# A minibinder on 3-hydroxybutyrate dehydrogenase

The binder covered a largely nonpolar helical face of bacterial 3-hydroxybutyrate dehydrogenase, an exposed strand edge beside it, and the adjoining loops.

Target sequence: MVSDKVVLITGAASGIGYEIGVDFLREGAKVAFIDINENRLNKALEVINDYDCIGLQCDVSKEDELKIAIDKTIEQYGKIDVLINNAGLQHVASVEDFPADKFEEMIQVMLVAPFVASKYVLPTMKKEGWGRIINISSIWESCL

Starting binder, 73 residues: MKKTTILLTIKVRVRFPDDDPDDYVDFTQKLIINLVEDEDGKQFLVFEPGEMKLSVYKGGKKVDVEVENIVIR

In silico complex, binder last:
Amino acid sequence: MVSDKVVLITGAASGIGYEIGVDFLREGAKVAFIDINENRLNKALEVINDYDCIGLQCDVSKEDELKIAIDKTIEQYGKIDVLINNAGLQHVASVEDFPADKFEEMIQVMLVAPFVASKYVLPTMKKEGWGRIINISSIWESCL
Amino acid sequence: MKKTTILLTIKVRVRFPDDDPDDYVDFTQKLIINLVEDEDGKQFLVFEPGEMKLSVYKGGKKVDVEVENIVIR
Repeated sequence: MVSDKVVLITGAASGIGYEIGVDFLREGAKVAFIDINENRLNKALEVINDYDCIGLQCDVSKEDELKIAIDKTIEQYGKIDVLINNAGLQHVASVEDFPADKFEEMIQVMLVAPFVASKYVLPTMKKEGWGRIINISSIWESCL
Repeated sequence: MKKTTILLTIKVRVRFPDDDPDDYVDFTQKLIINLVEDEDGKQFLVFEPGEMKLSVYKGGKKVDVEVENIVIR
């Protein structure tokens, strides 16, 4: 039963993250759609404006922005029951052409951000005695 | 095609301030970094998400907070 659940999804303005969010809305859940691209997010939410949802622009690599988005979701809906870490970043380059700042960004988005998001939702999940953290990834079969 | 894998692992125990000392979270997060050689011998770095594991405890008892790691192909 998801009708009483609050779901927060990162990378949710398009693709699988958006589709998952819409599926939760159709099941009666409340959904916070998080994405770095504000224009795409606004456009995506216009289509589903009759559902109980919010859109929050957020760069998940930035801990303060992620905390703000999570806090706003809790302010709106009282809790977060399901966290979906779907935001991702892809950058494929030869070793000698791979910039150090891009390498750091990959670490921030793919390793640190799921931890940070989890850290900030866990207090409400602990209080409720229930929670789900769902990590979505894609495997590159042919990156070359 | 050759592949060399680097595995980065965060492993932490998180405690909540001002809470019961038996309240904690054990957290593991992995990241996979592959060095992949193409048909021409050129080497590339490819980042892949790794597995997250998480256990939440309140008063020493496990709370029903679970992680699911889903891979899309």

Every effect on binding described here, like every structure, came from computation rather than experiment. Each mutant was built on and compared with the reference, the best design up to that point. Mutations always refer to the binder.

## L45I, F47M and V71T

In the binder's third strand, Leu45 and Phe47 lay against target Phe98 and Phe103; fourth-strand Val71 touched target Ile139. The predicted effect on binding was strongly unfavorable.

Ile45 lost target Phe103 and a backbone hydrogen bond to Ala93, while Met47 exchanged target Phe98 for Ile107. Poorer aromatic packing probably outweighed Thr71's new hydrogen bond to target Ser137.

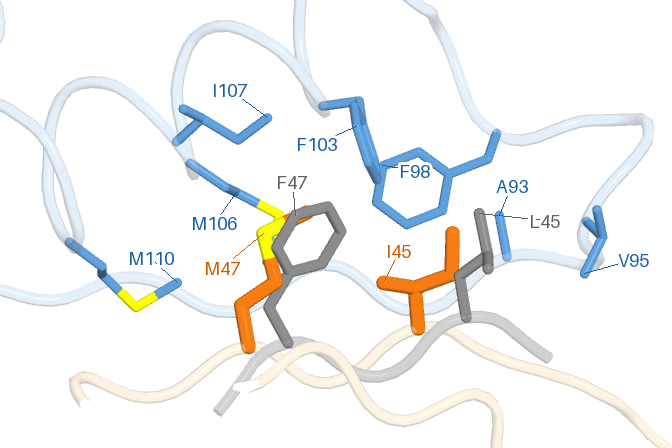
L45I and F47M near target Phe98 and Phe103, with old side chains gray, new ones orange and target residues blue. The close-ups each come from a single predicted structure, whose polar contacts are dashed; some don't hold up in repeat predictions, and the text doesn't count them.

## V12A, D64P and I72V

Binder Val12 grazed target Phe115, loop residue Asp64 formed a salt bridge with target Arg132, and Ile72 touched target Ile136. Recognition was expected to continue essentially unaltered, and the reference stood.

Ala12 lost contact, and Val72 shifted to target Ile16. Pro64 kept the backbone hydrogen bonds, suggesting that the salt bridge was dispensable.

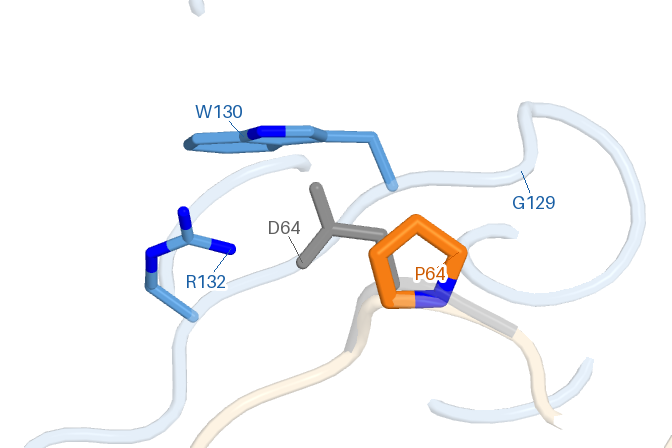
D64P beside target Gly129, Trp130 and Arg132.

## V63R, V65R and I72K

In and just before the fourth strand, binder Val63, Val65 and Ile72 met target Gly129, Met125 and Ile136, respectively. The computed verdict was a severely impaired binder.

No reliable pose emerged. Three added positive charges probably suited these nonpolar contacts poorly.

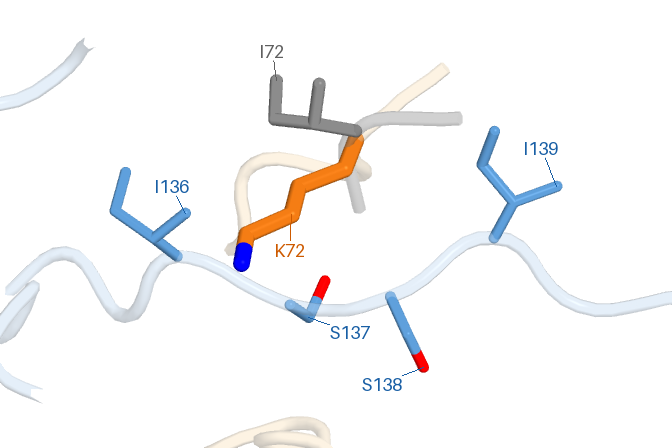
I72K near target Ile136 and Ile139.

## L54F, K58F and V65M

Binder Leu54 rested on target Leu122, Lys58 brushed target Lys126, and Val65 met target Met125. Predicted binding suffered greatly.

The mutant could not be placed with confidence. Larger side chains at 54 and 65 may have crowded the target helix.

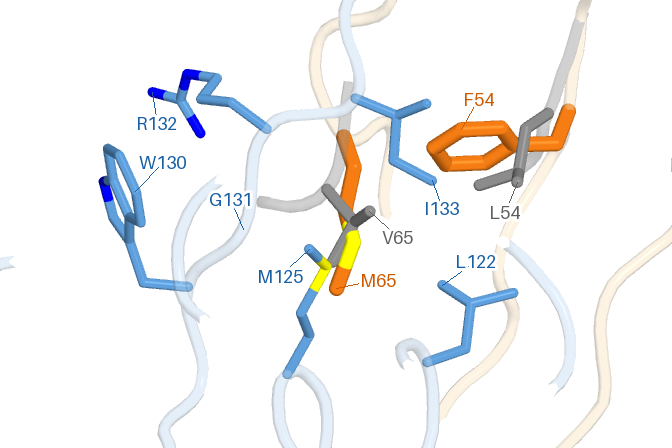
V65M and L54F near target Leu122 and Met125.

## E66K and E68F

Both fourth-strand glutamates paired with the target strand through their backbones, and Glu66 also touched target Arg132. The computed call was favorable, and this mutant became the reference.

The pairing persisted at both positions, and Phe68 added packing against target Arg132 and Ile134. The ring plausibly compensated for placing Lys66 near the positive arginine, although neither mutation was tested alone.

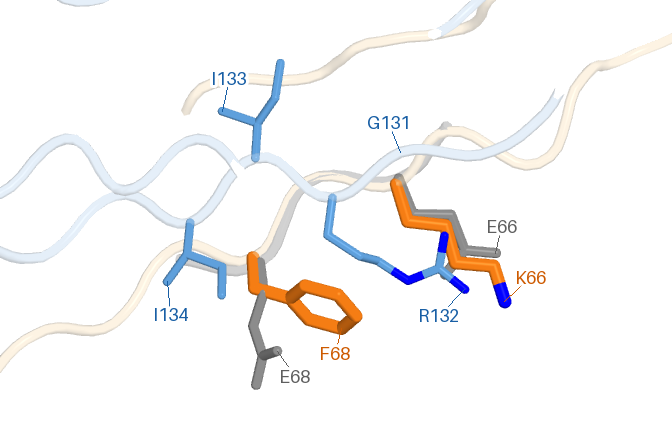
E66K and E68F along target Gly131 to Ile134.

## K30Y, F47Y and K58Q

Binder Phe47 sat among target Phe98, Phe103, Met106 and Met110, whereas both lysines made only glancing contact. Recognition was predicted to deteriorate sharply.

The binding geometry was uncertain. Burying a tyrosine hydroxyl in that oily cluster was one possible cost.

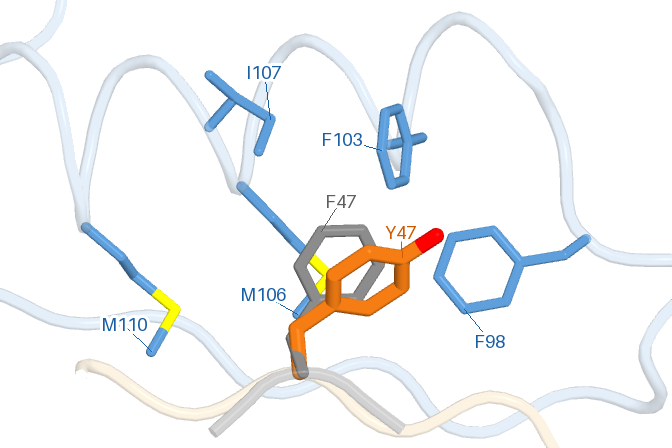
F47Y among target Phe98, Phe103, Met106 and Met110.

## L31Y, D64S and I70M

Second-strand Leu31 covered target Ile107, Met110 and Leu111; Asp64 paired with target Arg132, and Ile70 touched target Ile134. The variant was modelled as a much poorer binder.

No dependable complex resulted. Tyrosine may have been too bulky and polar for the leucine's site, but the causes could not be separated.

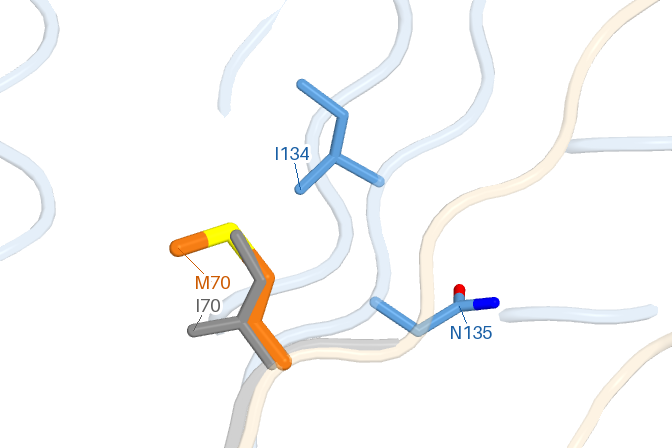
I70M beside target Ile134 and Asn135.

## F16W, K58E and I70E

Loop residue Phe16 lay on target Lys119, Leu122 and Pro123, Lys58 skimmed target Lys126, and Ile70 met target Ile134. Binding suffered in the prediction.

Trp16 lost target Lys119, Glu58 remained peripheral, and Glu70 traded target Ile134 for Ile136. Its backbone bonds survived, but a carboxylate probably suited those isoleucines poorly.

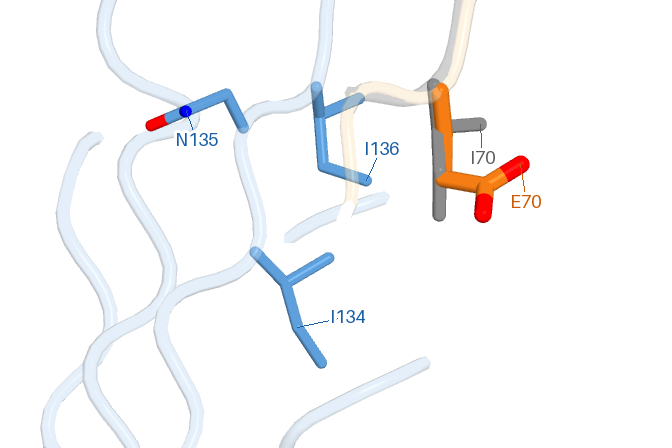
I70E near target Ile134 and Ile136.

## M52S, I70L and V71E

Binder Met52 contacted target Pro114 and Asn135, while Ile70 and Val71 met target Ile134 and Ile139. The modelled effect on binding was unfavorable.

Ser52 hydrogen-bonded to target Asn135 but left Pro114, and Glu71 stayed on target Ile139. Binder Leu70 and Phe68 both lost target Ile134, so reduced nonpolar coverage was a likely cause.

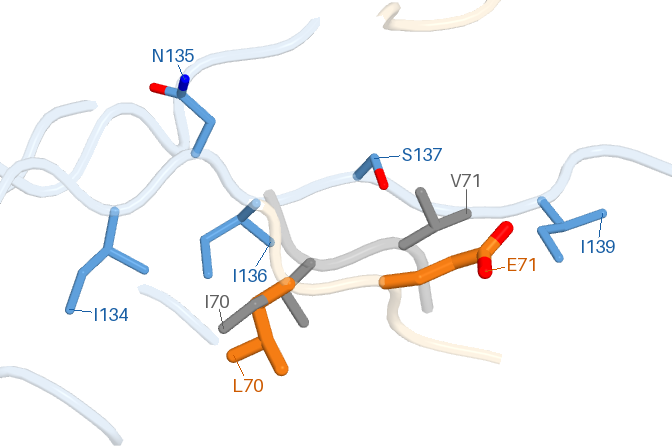
I70L and V71E near target Ile134, Ile136 and Ile139.

## L31F, V65S and N69Y

Binder Leu31 nestled against the helix around target Met110, Val65 touched target Met125, and Asn69 hydrogen-bonded to target Asn135. With these mutations, recognition was expected to deteriorate severely.

No trustworthy pose was found. Crowding at 31, lost packing at 65 or a lost hydrogen bond could each have contributed.

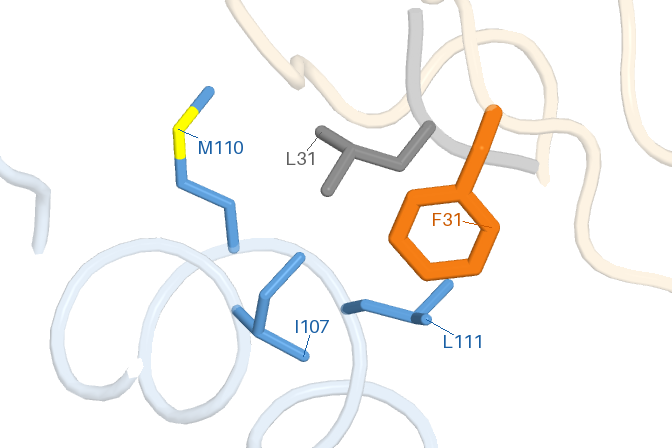
L31F, laid onto the earlier design's pose, near target Ile107, Met110 and Leu111.

## L8M, L45Q and P49A

Binder Leu8 touched target Ile107, Leu45 met target Phe98 and Phe103, and Pro49 met target Ser137. The predicted verdict was a greatly impaired binder.

Met8 and Ala49 made only faint contacts. Gln45, like Ile45 earlier, lost target Phe103, suggesting that leucine's shape mattered as well as its hydrophobicity.

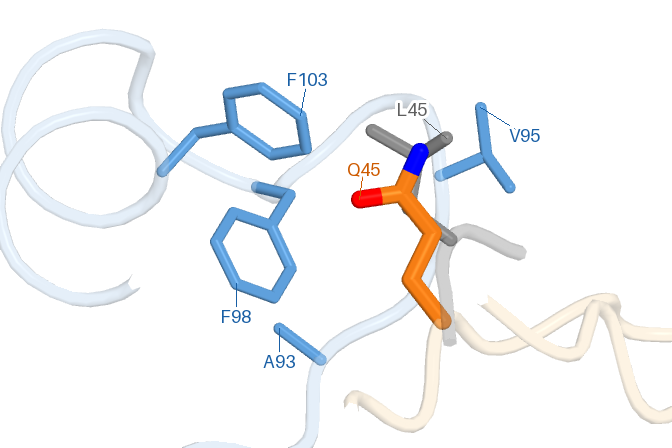
L45Q near target Ala93, Phe98 and Phe103.

## Q29V, D64H and I70Y

Binder Gln29 lay on target Leu111, Asp64 engaged target Trp130 and Arg132, and Ile70 covered target Ile134. Computed binding suffered heavily.

The pose was too uncertain to explain why, although a bulky tyrosine might have disturbed strand pairing.

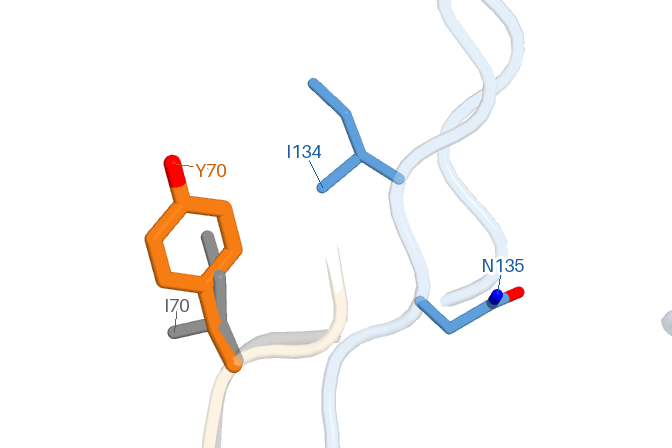
I70Y beside target Ile134 and Asn135.

## F47L, V56D and K58Y

Binder Phe47 occupied the target's phenylalanine and methionine cluster, while Val56 and, marginally, Lys58 touched target Lys126. The predicted call was unfavorable.

Tyr58 leaned on that lysine, but Asp56 lacked a steady partner and Leu47 lost target Phe98 and Met110. Leucine probably underfilled the cluster.

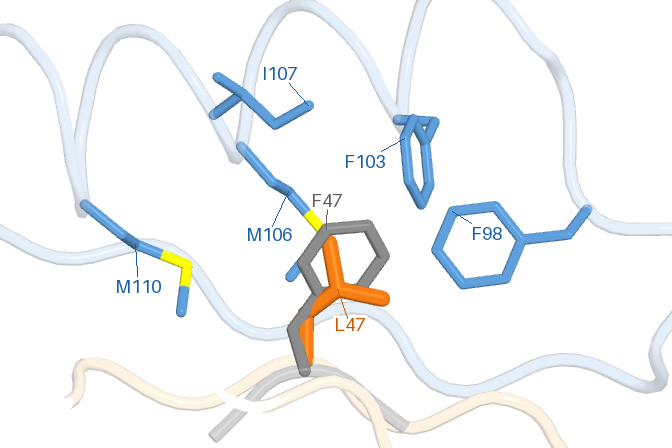
F47L among target Phe98, Phe103, Met106 and Met110.

## V14M, F27M and K30E

First-strand Val14 had no lasting contact; second-strand Phe27 met target Phe115 and Ser118, and Lys30 grazed target Leu111. Recognition was predicted to improve, and the mutant became the reference.

Met14 reached target Lys119, Met27 kept the ring's partners, and Glu30 stayed marginal. The longer side chain at 14 plausibly helped by covering more helix.

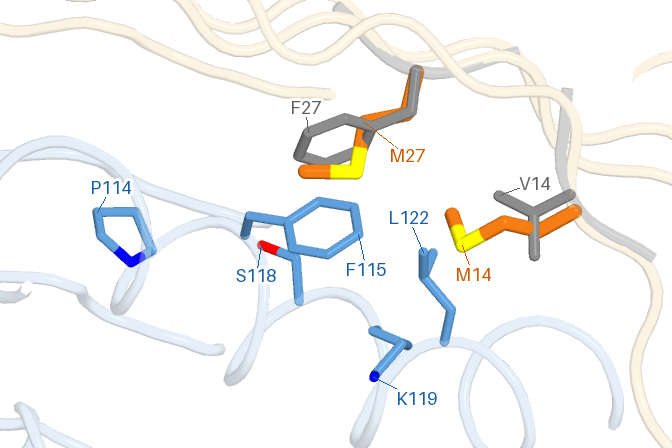
F27M and V14M near target Phe115, Ser118 and Lys119.

## V36T, V56A and V67I

Binder Val36 touched target Leu144, Val56 met target Lys126, and Val67 brushed target Ile133 and Asn135. The computed verdict was an impaired binder.

Ile67 settled against target Ile133, but Thr36 lost its contact and Ala56 scarcely reached its partner. Those losses may have outweighed the gain.

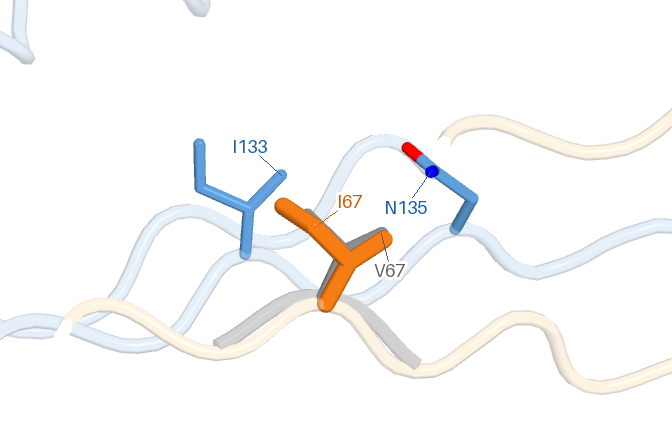
V67I beside target Ile133 and Asn135.

## V12A, V25T and V56S

Binder Val12 now rested on target Phe115, Val25 skimmed target Leu122, and Val56 met target Lys126. Predicted binding improved, and all three mutations were kept.

Ala12 retained its contact while Ser56 largely withdrew. Thr25 packed against target Leu122 and hydrogen-bonded to Lys126. Its methyl and hydroxyl groups probably suited this mixed surface, although its contribution was not isolated.

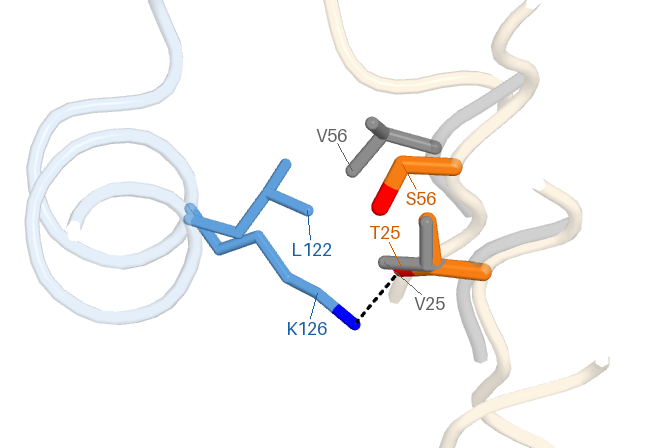
V25T and V56S near target Leu122 and Lys126.

## The resulting design

The best design combined V12A, V14M, V25T, F27M, K30E, V56S, E66K and E68F. It was predicted to bind far better than the starting binder, with a confidently modelled interface.

Final sequence: MKKTTILLTIKARMRFPDDDPDDYTDMTQELIINLVEDEDGKQFLVFEPGEMKLSSYKGGKKVDVKVFNIVIR

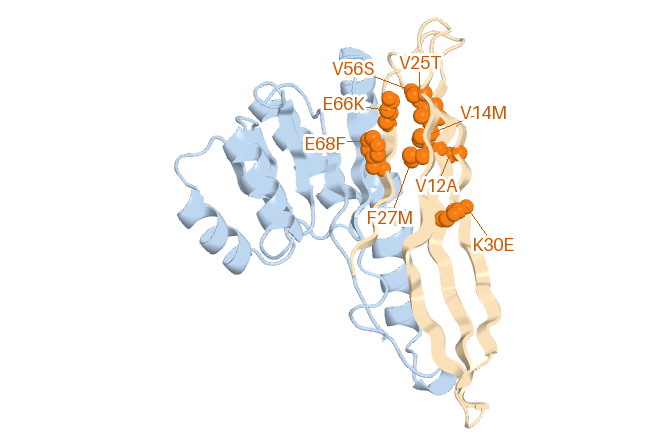
The final complex, with the target pale blue, the binder pale orange and side chains that differ from the start as orange spheres.

## What the target wanted

The predictions favored a binder that paired its backbone with target Gly131 to Ser137, using positions 64 to 72, and laid closely fitting nonpolar side chains on the helical face. Binder Leu45 and Phe47 suited the aromatic cluster, Leu31 and Val65 the helix, and Ile70 the strand. Every mutant altering one of these five fared worse, though always with other mutations present.

Around that core, the predictions favored designs with an aromatic ring at binder position 68, a long flexible side chain at 14, and a small one able to hydrogen-bond at 25. They argued against bringing charge, polar groups or extra bulk into the core, where even conservative nonpolar exchanges accompanied weaker predicted binding.